The target is toxin CcdB from Rhodobacterales.

Target sequence: MQKFDVFKIGADLYLVVQAQHLLDLNTVVLVPILPSDALPPLRPLTIDIQIEGDPYRIRAHMPLTVDAQLLRHLKPVHQLSPEEGQNVMDGLNTILWGL

Starting nanobody, numbered sequentially along the chain: QVQLQESGGGLVQAGGSLRLSCAVSGSGFIIKGRDWYRQAPGKQRELVASLSSGGRTVYADSVKGRFTITRDNAKNTVYLQMNSLKPEDTAVYYCHALITYRDDPNYLRQYWGQGTQVTVSS

Here is the predicted structure of the unmutated complex.
Amino acid sequence: MQKFDVFKIGADLYLVVQAQHLLDLNTVVLVPILPSDALPPLRPLTIDIQIEGDPYRIRAHMPLTVDAQLLRHLKPVHQLSPEEGQNVMDGLNTILWGL
Amino acid sequence: QVQLQESGGGLVQAGGSLRLSCAVSGSGFIIKGRDWYRQAPGKQRELVASLSSGGRTVYADSVKGRFTITRDNAKNTVYLQMNSLKPEDTAVYYCHALITYRDDPNYLRQYWGQGTQVTVSS
């Protein structure tokens, strides 16, 4: 499991945003990913990406926590580029710090 | 505190049908998603069907067109209608739920049922 891995949990997608050196903890912080047509954008708090050519929207302002064991039996379905990852962190930092 | 109770498994002839049920009991929870998984002997557990809180469905390719996941929100129950059953569908079927509690809404939790055997004879 790596930072910016995308996991499918049931019908839904989630992005790992927890720091890489903290991924051995028992909990993992995620943000949800929805199809781009499911919700309107709220920039800079939402980030648009493509997964296998299909458009998705990351809701960086909606962090949630899961038990790490939920993810340890799953394979990631995608990983963000470094630029996409930075955009997500900027969105999350905007909600946390008001930057 | 949340518990999942499966029912409806059994022995059926190939080409037949079964309807599995999974009831979620407890208090103070919000269901975020419900799924059906199955595990055949010697194989890994696999997703069969998924239903999000928003009503989106996902099916494994091997069951598309034959299986249908539905819900009854008044009973907190999800169903798996299995039609045109094949011997390859023989497995233990597990109900799985994703849940938050109203007093801890940012912590997504998972719960599993104990499983129900489905056996399809040729």

Every structure and outcome here comes from a structure prediction model, and none has been tested experimentally.

The first round mutates Q to V at position 110, in the nanobody's CDR3, and predicted affinity falls. In the starting design, our reference for now, Q110 rests against L70 in a target helix. Valine might seem a natural partner for leucine, but it is shorter than glutamine and may not span the gap. The model cannot place this mutant with confidence, so that is only an inference.

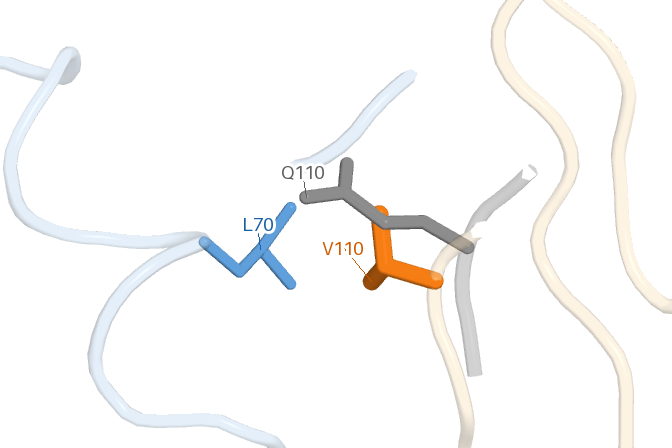
Q to V at position 110 beside target L70, with the old side chain in gray, the new one in orange and target residues in blue. Throughout, dashed lines are the polar contacts of just the one model drawn; only those that persist from model to model count as bonds in the text.

Next comes D to M at position 35, in CDR1, which is predicted to be deleterious. D35 only grazes the target's G10 and A11, yet with methionine there the complex has no reliable arrangement. So light a contact hardly explains the result, though a longer side chain could crowd that loop.

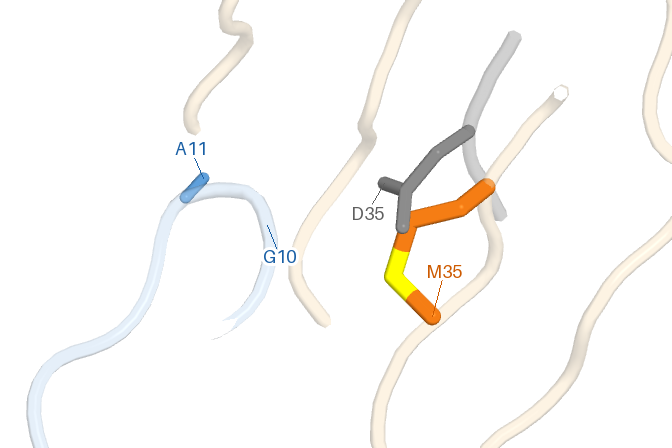
D to M at position 35, with target G10 and A11.

Changing L to F at position 108 is predicted to impair binding. This CDR3 leucine lies against the target's V66 while its backbone hydrogen-bonds to the backbone of T65. Phenylalanine is still hydrophobic, but the docking becomes uncertain. Perhaps a broad, rigid ring cannot fit without pushing the paired backbones apart.

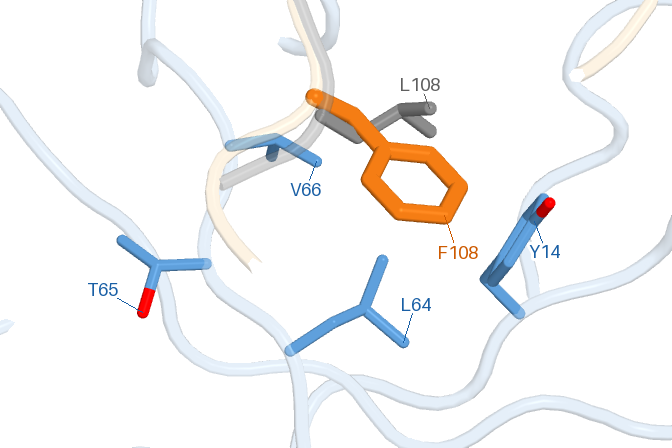
L to F at position 108, with target Y14, L64, T65 and V66.

With S to T at position 50, in CDR2, predicted affinity drops. S50 nestles against the target loop at G10 and A11 and hydrogen-bonds to the A11 backbone. Threonine keeps a hydroxyl and adds only a methyl group, yet no dependable binding mode emerges. I suspect there is little spare room so close to the target's main chain.

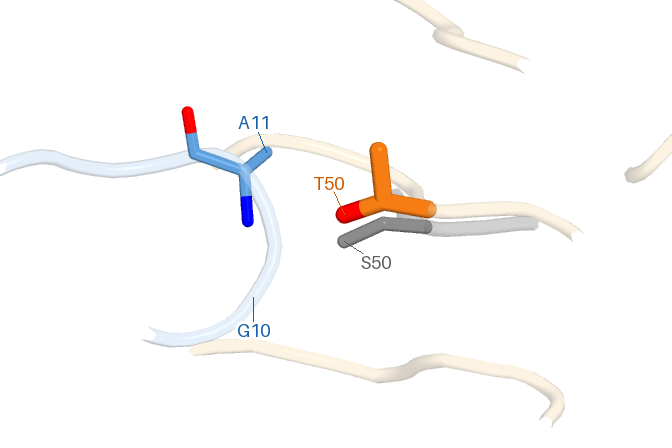
S to T at position 50, laid onto the reference pose, with target G10 and A11.

The following round tries L to T at position 98, and it is predicted to diminish binding. In the reference, this CDR3 leucine makes a hydrophobic contact with the target's I9. The mutant cannot be positioned convincingly, possibly because threonine is too short to reach that strand.

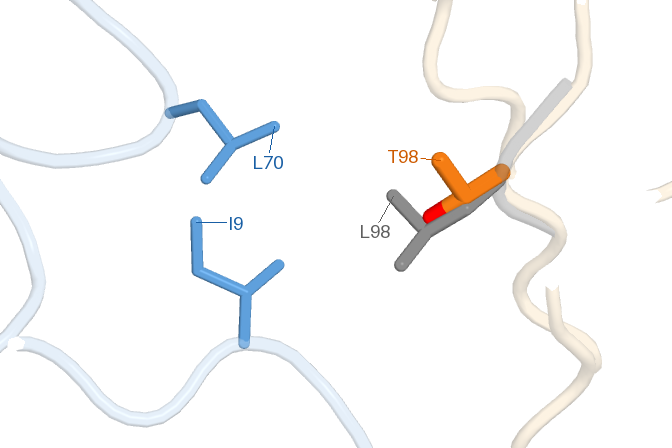
L to T at position 98, laid onto the reference pose, with target I9 and L70.

Predicted affinity also falls for R to K at position 56. R56, in CDR2, forms a salt bridge with the target's D12. Lysine preserves the charge, but the model loses confidence in the complex. Arginine is longer, and its flat guanidinium group can meet a carboxylate in ways a single amino group cannot, so reach and geometry probably count here.

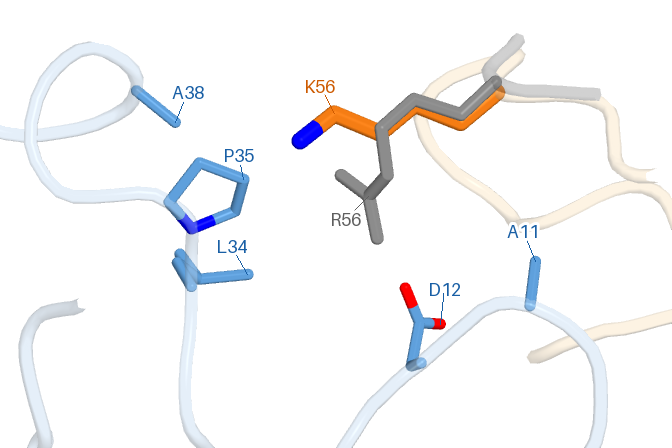
R to K at position 56, with target A11, D12, L34 and P35.

Mutating Y to T at position 107 is predicted to be deleterious. The CDR3 tyrosine spreads across the target's T27, T65 and V66, a stretch of strand surface well suited to a flat ring. Threonine could cover little of that area, which may be why the mutant has no well-defined placement.

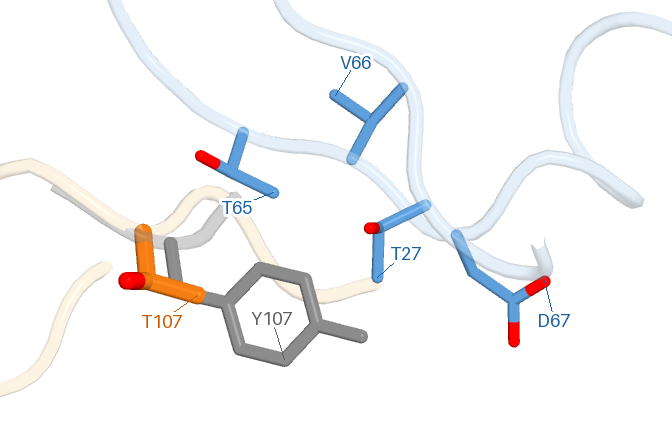
Y to T at position 107, with target T27, T65, V66 and D67.

Back in CDR2, S to E at position 50 is predicted to impair binding. The serine's snug contact with target G10 and A11 gives way to a complex the model cannot resolve. Glutamate is much larger and cannot ordinarily donate a hydrogen bond. Together with the threonine result, this suggests the site prefers a very small side chain.

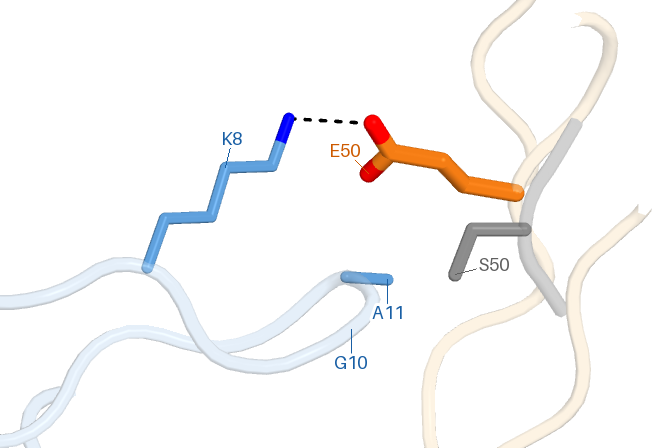
S to E at position 50, with target K8, G10 and A11.

For R to S at position 56, the prediction is diminished binding. Serine has neither the charge nor the length to replace the salt bridge to target D12, and the nanobody's placement is again unreliable. Since lysine also falls short, the site seems to favor arginine in particular.

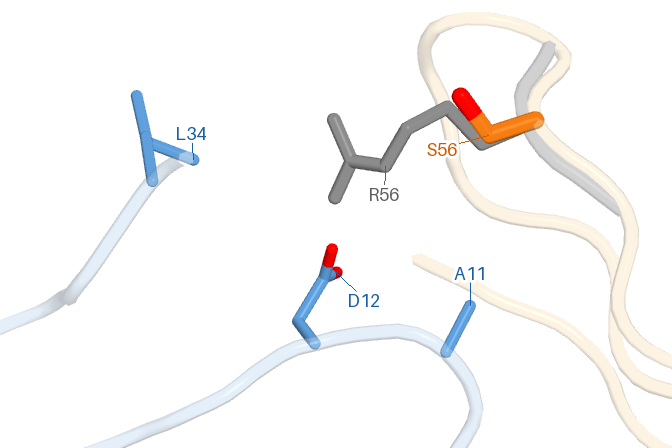
R to S at position 56, laid onto the reference pose, with target A11, D12 and L34.

The round with L to V at position 98 lowers predicted affinity. Valine is hydrophobic, like the leucine that touches target I9, but it yields no trustworthy complex. It shares threonine's short, beta-branched shape, so length or shape looks a likelier problem than polarity.

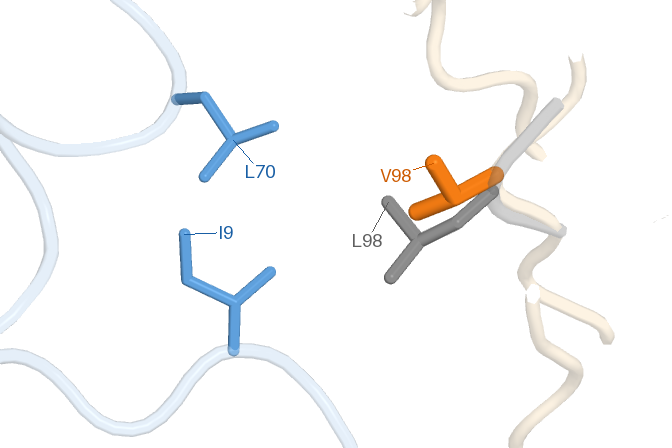
L to V at position 98, laid onto the reference pose, with target I9 and L70.

Swapping Y to N at position 107 is predicted to diminish binding. Asparagine can hydrogen-bond, but it offers little to replace the ring lying over the target's T27, T65 and V66. The docking is left in doubt, consistent with a need for more surface here.

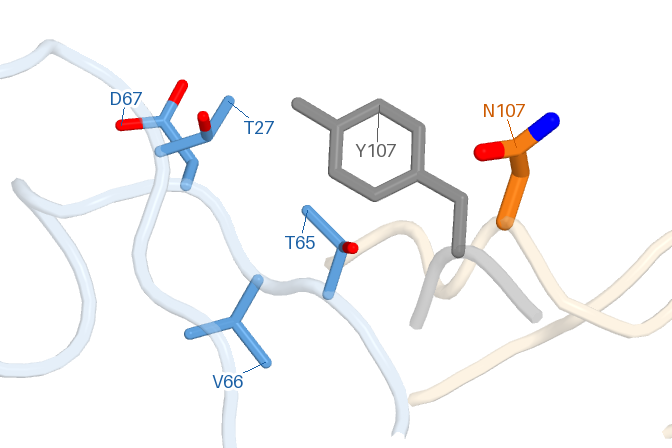
Y to N at position 107, laid onto the reference pose, with target T27, T65, V66 and D67.

At the same site, Y to I at position 107 is predicted to be deleterious. Isoleucine brings hydrophobic bulk to the patch around target V66, and still the model settles on no clear arrangement. Threonine, asparagine and isoleucine all lack tyrosine's length and flat face, which I take to be the likely common cause.

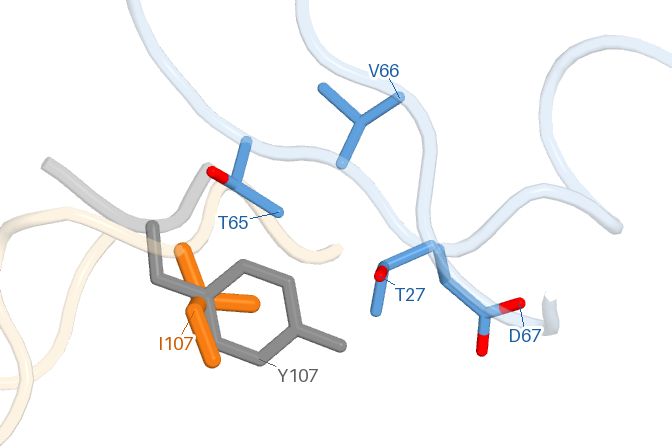
Y to I at position 107, with target T27, T65, V66 and D67.

One residue earlier in CDR3, N to L at position 106 makes predicted affinity fall. N106 meets the target through a main-chain hydrogen bond with T65, which leucine could in principle keep, so the contacts do not explain why the complex becomes uncertain. Asparagine may help the loop hold its shape.

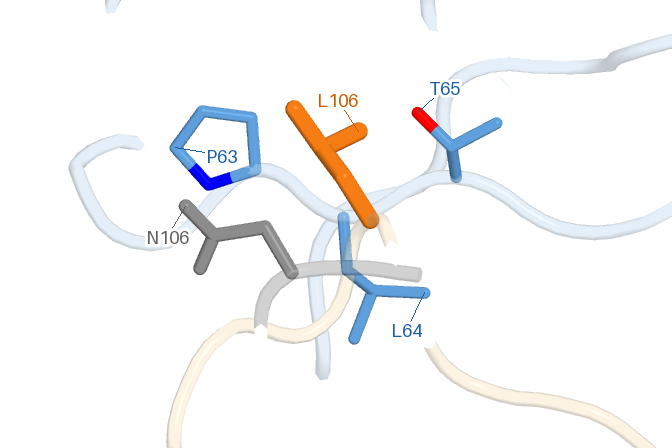
N to L at position 106, laid onto the reference pose, with target P63, L64 and T65.

Mutating V to R at position 58, in CDR2, is predicted to improve binding, and this design becomes the reference. The valine sat against the target's A11, whereas the arginine lies along the target's K8. That brings like charges close together, and the nanobody's S50 also loses its hydrogen bond to the A11 backbone. The contacts therefore account poorly for the gain, although packing between the long aliphatic stems of arginine and lysine may offset those costs.

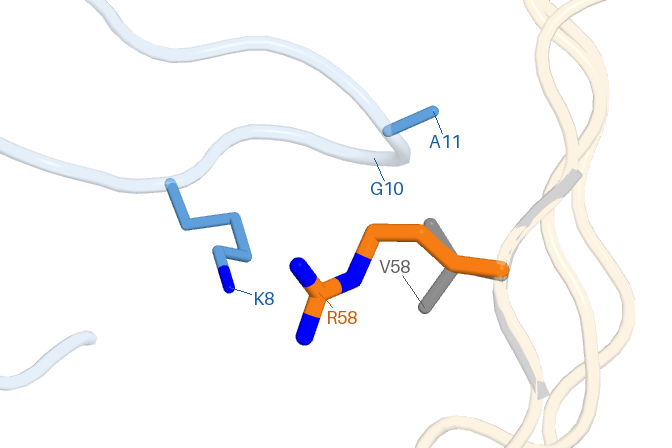
V to R at position 58, with target K8, G10 and A11.

On that background, L to R at position 98 is predicted to boost binding, and it joins R58 in the new reference. Arginine keeps the leucine's packing against target I9, adds a hydrogen bond to the I9 backbone and forms a salt bridge with target D12. The bond from the nanobody's S50 to the A11 backbone returns as well. This fits the idea that threonine and valine are too short: a long stem can cover the hydrophobic side chain while a charged tip reaches polar partners.

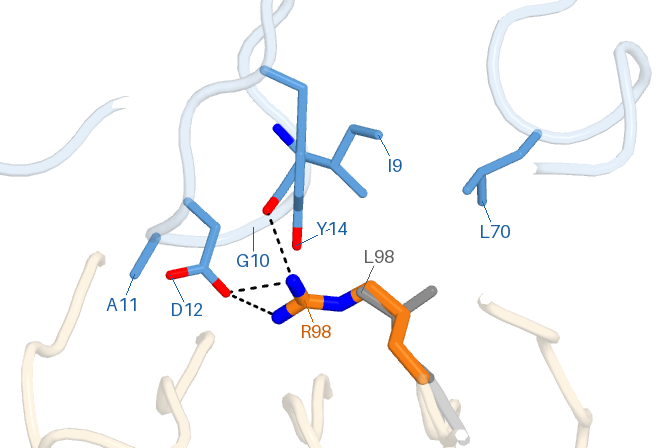
L to R at position 98, with target I9, G10, A11, D12 and Y14.

With both arginines in place, L to M at position 108 is predicted to be beneficial, and the mutation is kept. In the current reference, L108 touches the target's Y14 as well as V66. Methionine retains that packing and the backbone bond to T65, and extends to target L64. A slender, flexible chain can probably follow this surface where phenylalanine's ring could not, though phenylalanine was tried only on the starting design.

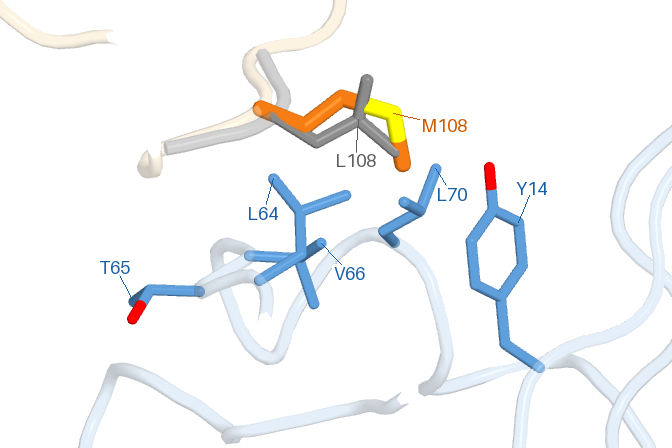
L to M at position 108, with target Y14, L64, T65 and V66.

The best design overall thus carries V to R at position 58, L to R at position 98 and L to M at position 108. Its predicted binding is far better than that of the starting nanobody, although the model is only moderately confident of the interface.

Final sequence: QVQLQESGGGLVQAGGSLRLSCAVSGSGFIIKGRDWYRQAPGKQRELVASLSSGGRTRYADSVKGRFTITRDNAKNTVYLQMNSLKPEDTAVYYCHARITYRDDPNYMRQYWGQGTQVTVSS

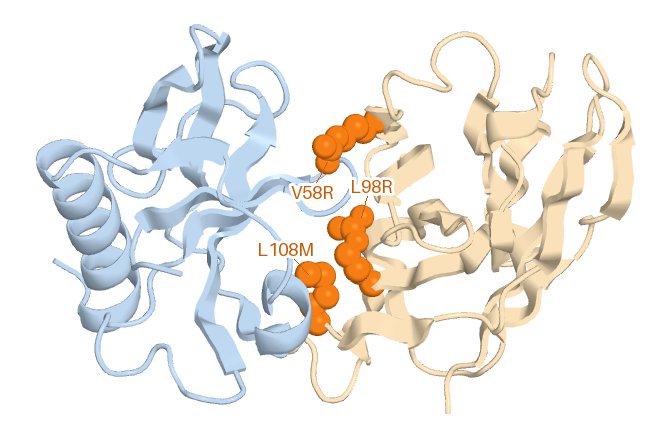
The whole final complex, with the target in pale blue, the nanobody in pale orange and the mutated side chains as orange spheres.

The predictions favor a binder that holds two neighboring parts of this target. One is the turn from K8 to D12, where the exposed backbone and acidic side chain suit a mix of small and long polar residues. Nanobody position 50 does best as serine, close against G10 and A11, with framework L47 also touching G10. Arginines at 56 and 98 both pair with D12, the former also resting on P35 and the latter on I9. Arginine is favored at 58 too, despite the nearby positive charge of K8; in the final model it packs along K8, G10 and A11 and hydrogen-bonds to the G10 backbone.

The other part is the target strand from L64 to D67 and its surroundings. Here CDR3 pairs with the T65 backbone through positions 106 and 108. The predictions favor asparagine at 106 and a flexible hydrophobic methionine at 108, reaching Y14, L64 and V66. They favor tyrosine at 107, which in the final model covers T65 through D67 and hydrogen-bonds to D67, and glutamine at 110 against L70.

They disfavor shorter side chains at 56, 98, 107 and 110, extra bulk at 50, a phenylalanine ring at 108, methionine at 35 and leucine at 106. Even conservative mutations such as S to T or R to K lower predicted affinity, so chemical resemblance appears a poorer guide on this surface than each side chain's reach and shape.